Shaping a nanobody against a Solimonas putative quinol monooxygenase

A glycine at the end of a helix, with glutamates close by, marks the site on this target, a putative quinol monooxygenase from Solimonas. Every structure and binding effect described here was calculated, and none was measured.

Target sequence: MSLTHLAFVLAKPDCTGPLAARIAELAVEAAGEPGCIEFTIHQSSDDPALWFLYSSWQSAEALAEHLEHGSGRHFAEASGGLLEESMDVHSFIRRRPLRADTLAIAA

Starting nanobody: QVQLVESGGGLVQPGGSLRLSCAASGITFSIYAVGWYRQAPGKQRELVARSYYDGSTNYADSVKGRFTISRDNDKSTVYLQMNSLKPEDTAVYYCNIVTYNSGGGTFRASWGQGTQVTVSS

Residues are numbered sequentially along each chain, without an antibody scheme. In the starting model, the nanobody's framework met the target's Gly32 and Pro34, while CDR2 Arg50 formed a salt bridge with target Glu29. CDR3 stretched from the helix to the strand carrying target Glu38, Phe39 and Thr40. Each round was compared with the best design so far.

Round 1. Swapping CDR2 Tyr52 to Ser and CDR3 Arg108 to Gly brought a large predicted loss. Tyr52 had rested against target Val28 and Glu29, hydrogen bonding to the latter, and Arg108 had formed a salt bridge with target Glu38. The variant could not be placed reliably, and either shortened side chain may have been responsible.

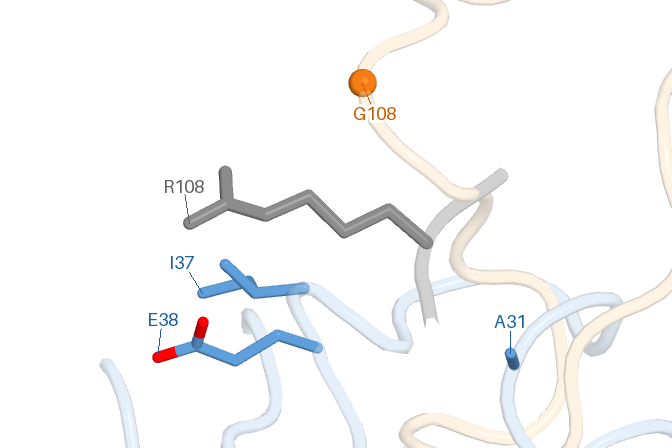
Arg108 to Gly laid onto the earlier pose near target Ala31, Ile37 and Glu38, with the old side chain gray, the new orange and target residues blue. In every panel, a dashed line is a polar contact in that particular model; the discussion ignores those that don't recur across predictions.

Round 2. Asn101 to Asp, in CDR3, was computed to be favorable and was carried forward. Neither residue kept a steady hold on the target, so the contacts did not explain the gain.

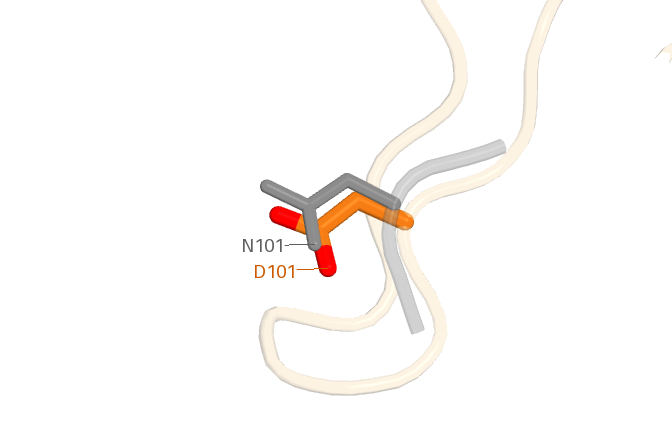
Asn101 to Asp, with no target residue near enough to draw.

Round 3. Together, Phe107 to Ser and Ala109 to Glu in CDR3 were computed to be strongly unfavorable. Phe107 had lain against target Ala27 and Val28 while hydrogen bonding to Phe39, backbone to backbone. Ala109 had just grazed target Ala31 and Gly32. No dependable pose emerged, perhaps because the pair removed a hydrophobic ring and brought negative charge toward an acidic surface.

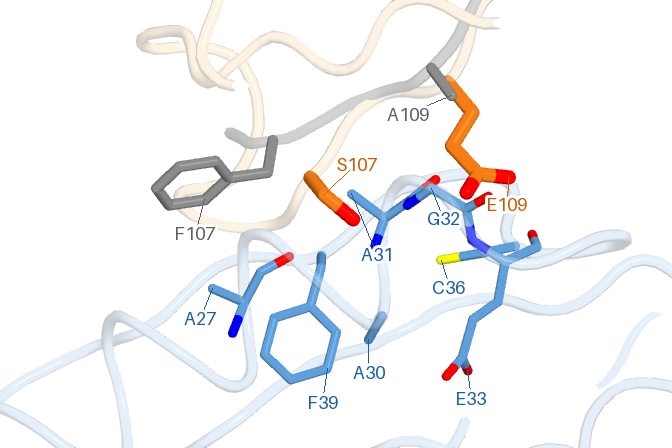
Phe107 to Ser and Ala109 to Glu laid onto the earlier pose, near target Ala27, Ala31, Gly32 and Phe39.

Round 4. Asn96 to Tyr with Gly104 to Asp, both in CDR3, left predicted binding about level and was not kept. Asn96's hydrogen bond to the backbone of target Gly32 gave way to packing by the tyrosine, and framework Tyr37 also settled against that glycine. Position 104 lost a faint touch on target Thr40. The added packing may have offset the missing bond.

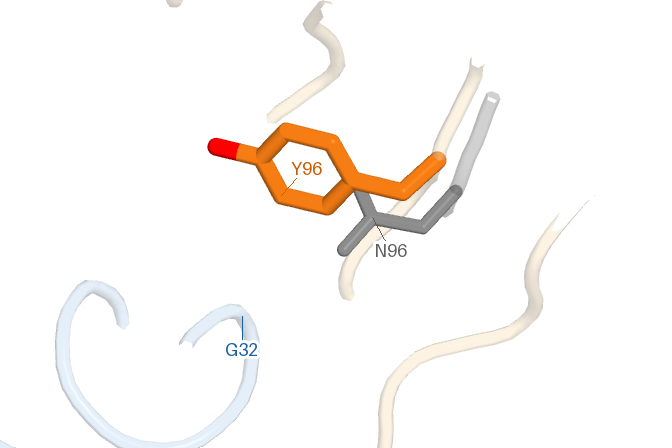
Asn96 to Tyr beside target Gly32.

Round 5. A large predicted loss followed Ala109 to His, in CDR3. The alanine had sat just within reach of target Ala31 and Gly32, whereas the histidine variant had no trustworthy placement. A light contact need not mean spare room, and a ring probably crowded the end of the helix.

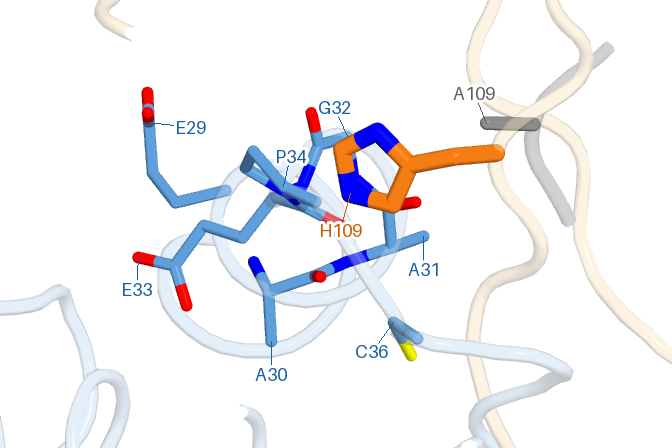
Ala109 to His laid onto the earlier pose, near target Ala31, Gly32 and Glu33.

Round 6. Tyr52 to Asn, in CDR2, made little predicted difference, so the tyrosine stayed. Its hydrogen bond and packing with target Glu29 disappeared, and the asparagine formed no lasting contact. Those interactions therefore appeared dispensable in this design.

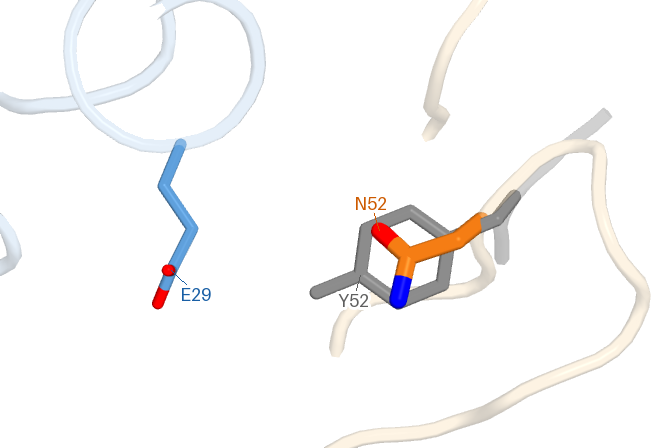
Tyr52 to Asn beside target Glu29.

Round 7. Asn96 to Ser, in CDR3, was computed to be highly unfavorable. Asparagine had hydrogen bonded to the backbone of target Gly32, but with serine the complex could not be modelled with confidence. Serine may have been too short either to make that bond or to fill the space as tyrosine had in round 4.

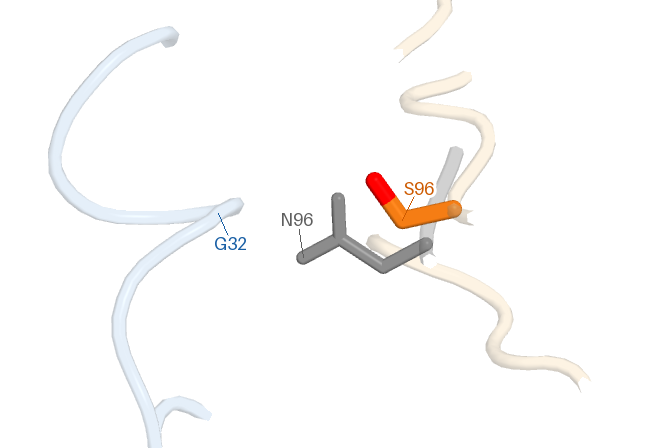
Asn96 to Ser beside target Gly32.

Round 8. Combining Gly105 to Pro and Phe107 to Trp in CDR3 gave a steep predicted loss. Gly105 had skimmed target Phe39, Thr40 and Ile41, next to Phe107's backbone bond with that strand. The variant's position was uncertain. Proline restricts the backbone and tryptophan needs more room, so either could have disturbed the fit.

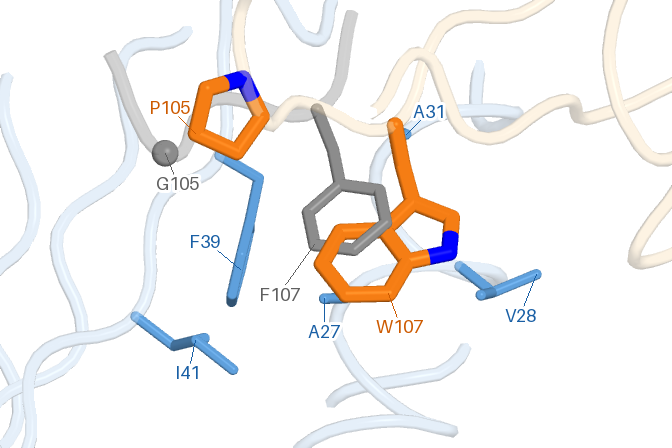
Gly105 to Pro and Phe107 to Trp near target Ala27, Val28, Phe39 and Ile41.

Round 9. On its own, Phe107 to Ser in CDR3 was a predicted loss. Serine kept the backbone bond to target Phe39 and the contact with Val28, but no longer reached Ala27. Binder Gly105 gained a backbone bond to target Ile41, and binder Thr106 traded packing against Thr40 for a hydrogen bond. These bonds apparently could not replace the ring. The heavier loss in round 3 suggested that Glu109 had done additional harm.

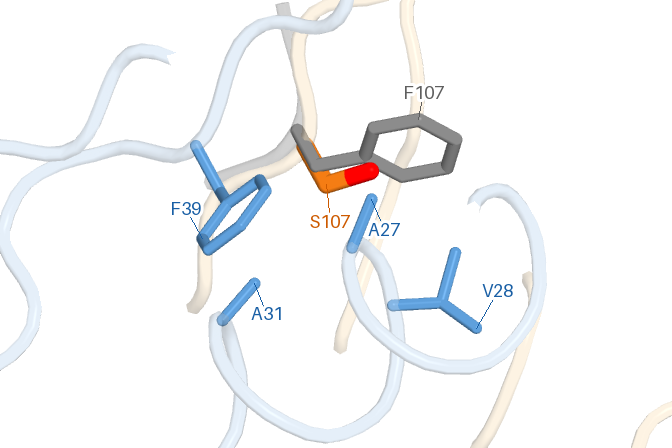
Phe107 to Ser among target Ala27, Val28, Ala31 and Phe39.

Round 10. CDR2 Tyr52 to Trp, paired with CDR3 Ala109 to Thr, was computed to be very unfavorable. The tyrosine had engaged target Glu29 and the alanine had brushed Ala31 and Gly32, but the variant found no convincing pose. Crowding at 109 would agree with round 5, although tryptophan's share remained unknown.

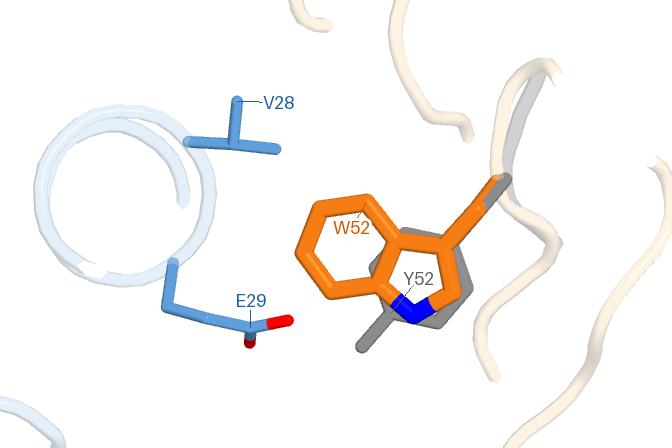
Tyr52 to Trp laid onto the earlier pose, beside target Val28 and Glu29.

Round 11. Phe107 to Leu, in CDR3, produced a large predicted loss. No reliable arrangement replaced the ring's contacts with target Ala27 and Val28. Hydrophobicity alone seemed insufficient, and phenylalanine's flat shape may have mattered. The contacts did not explain why leucine fared worse than serine.

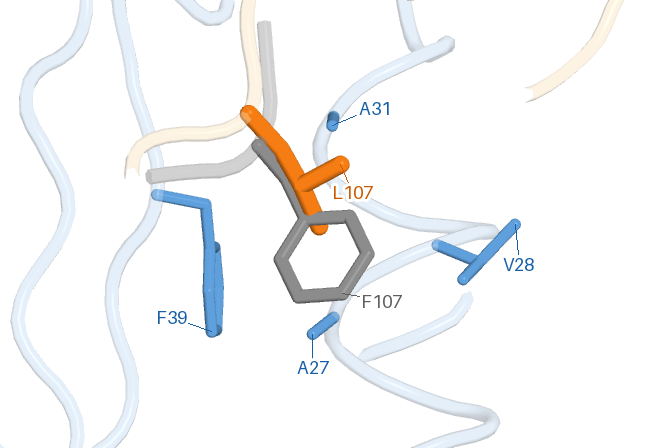
Phe107 to Leu among target Ala27, Val28, Ala31 and Phe39.

Round 12. The CDR3 swaps Asn96 to Asp and Arg108 to Val came with a severe predicted loss, and the binding mode became unclear. Aspartate lacks the side-chain donor with which asparagine could bond to target Gly32, and valine cannot form a salt bridge with target Glu38. Either change could have accounted for the result.

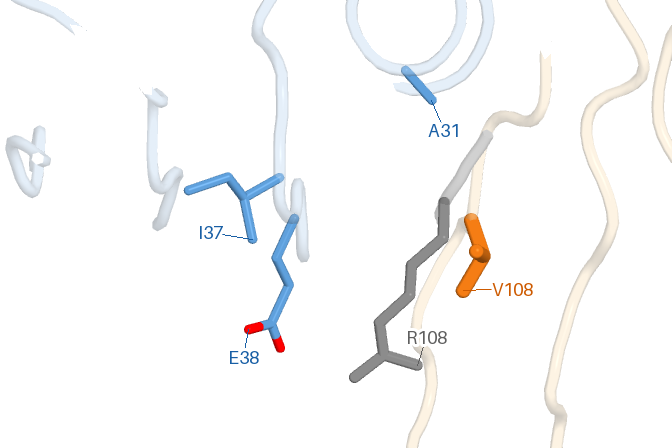
Arg108 to Val near target Ala31, Ile37 and Glu38.

Round 13. CDR1 Tyr32 to Leu and CDR3 Thr106 to Val yielded a large predicted gain, and both were carried forward. Leucine still met target Val28, and valine still lay against target Glu38 and Thr40. Binder Phe107 added packing with target Phe39 and Ile41, while Arg108 lost its packing against Glu38 but kept the salt bridge. Replacing threonine's hydroxyl with a methyl may have seated the loop more snugly, though neither swap was tested alone.

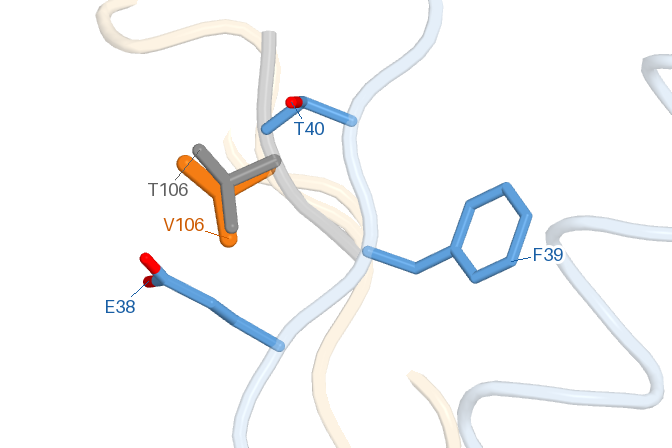
Thr106 to Val beside target Glu38, Phe39 and Thr40.

Round 14. Ser30 to Pro in CDR1, with Gly104 to Thr in CDR3, was computed to be favorable, and the pair joined the best design so far. Neither position contacted the target steadily before or after. Both swaps reduce backbone freedom and might have steadied the loops, but the contacts offered no explanation.

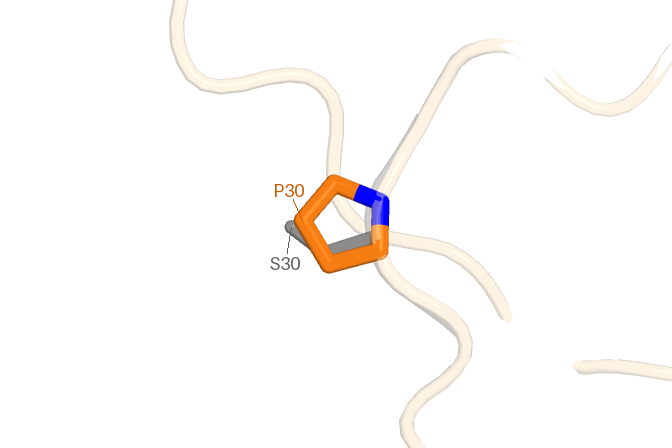
Ser30 to Pro, with no target residue near enough to draw.

Round 15. Ala109 to Ile, in CDR3, caused a large predicted loss. Alanine's glancing contact with target Ala31 and Gly32 gave way to an unresolved pose. Charged, polar and hydrophobic replacements had all accompanied losses here, pointing to size as the likely problem.

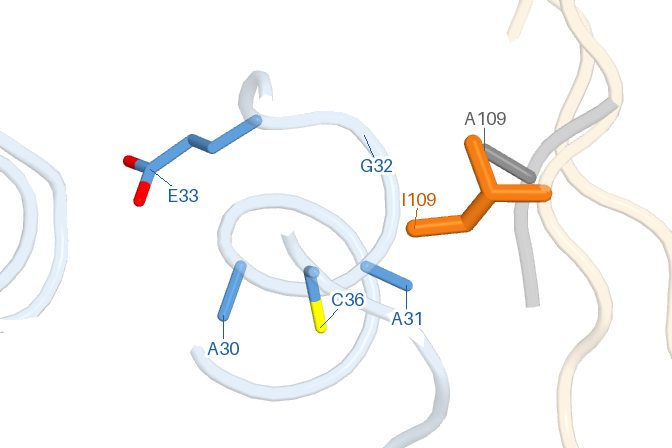
Ala109 to Ile laid onto the earlier pose, near target Ala31, Gly32 and Glu33.

Round 16. Val106 to His, in CDR3, was computed to be unfavorable. Histidine kept the contacts with target Glu38 and Thr40 and added a hydrogen bond to Glu38, against which binder Arg108 packed once more. The extra contacts did not explain the loss, but a compact nonpolar group may suit this spot better.

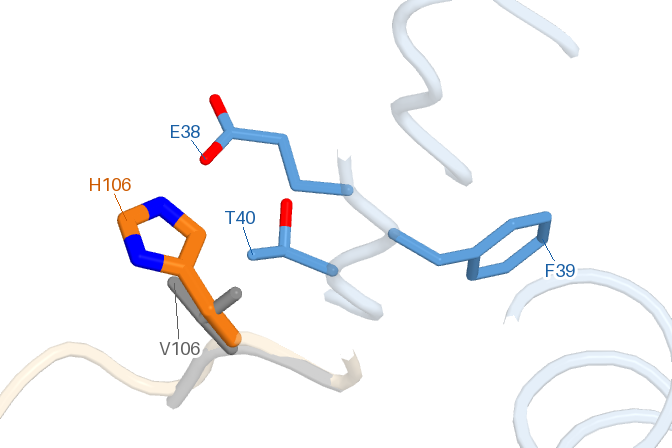
Val106 to His beside target Glu38, Phe39 and Thr40.

The best design overall came from round 14, a large predicted gain over the start. It carried Ser30 to Pro, Tyr32 to Leu, Asn101 to Asp, Gly104 to Thr and Thr106 to Val. Its confidently modelled interface also included a hydrogen bond from framework Gln44 to target Glu61.

Final nanobody: QVQLVESGGGLVQPGGSLRLSCAASGITFPILAVGWYRQAPGKQRELVARSYYDGSTNYADSVKGRFTISRDNDKSTVYLQMNSLKPEDTAVYYCNIVTYDSGTGVFRASWGQGTQVTVSS

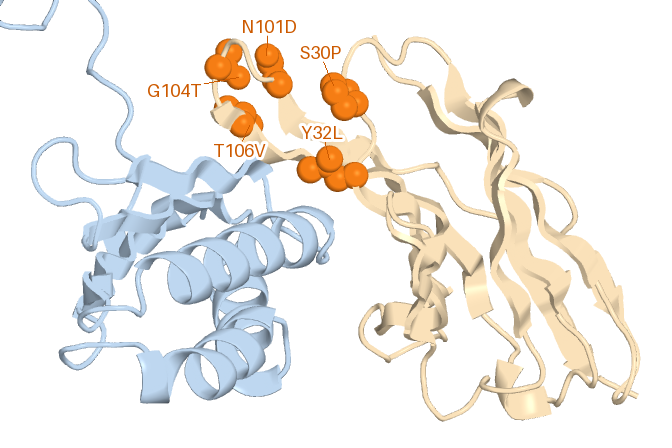
The whole final complex, with the target pale blue, the binder pale orange and side chains that differ from the start as orange spheres.

For this target, the predictions favor phenylalanine at binder position 107, touching target Ala27, Val28, Phe39 and Ile41 and pairing with the strand's backbone. They favor valine at 106 combined with leucine at 32, alanine at 109, and a residue at 96 that reaches target Gly32, as asparagine does. The modelled interface also rests on framework Tyr37, Arg45 and Trp111 around target Pro34, and on Arg50 and Arg108 opposite target Glu29 and Glu38, though none of these was swapped alone. Position 52 tolerates asparagine as well as tyrosine. The predictions argue against enlarging Ala109, replacing Phe107, shortening Asn96 to serine, or accepting a swap merely because it adds a hydrogen bond.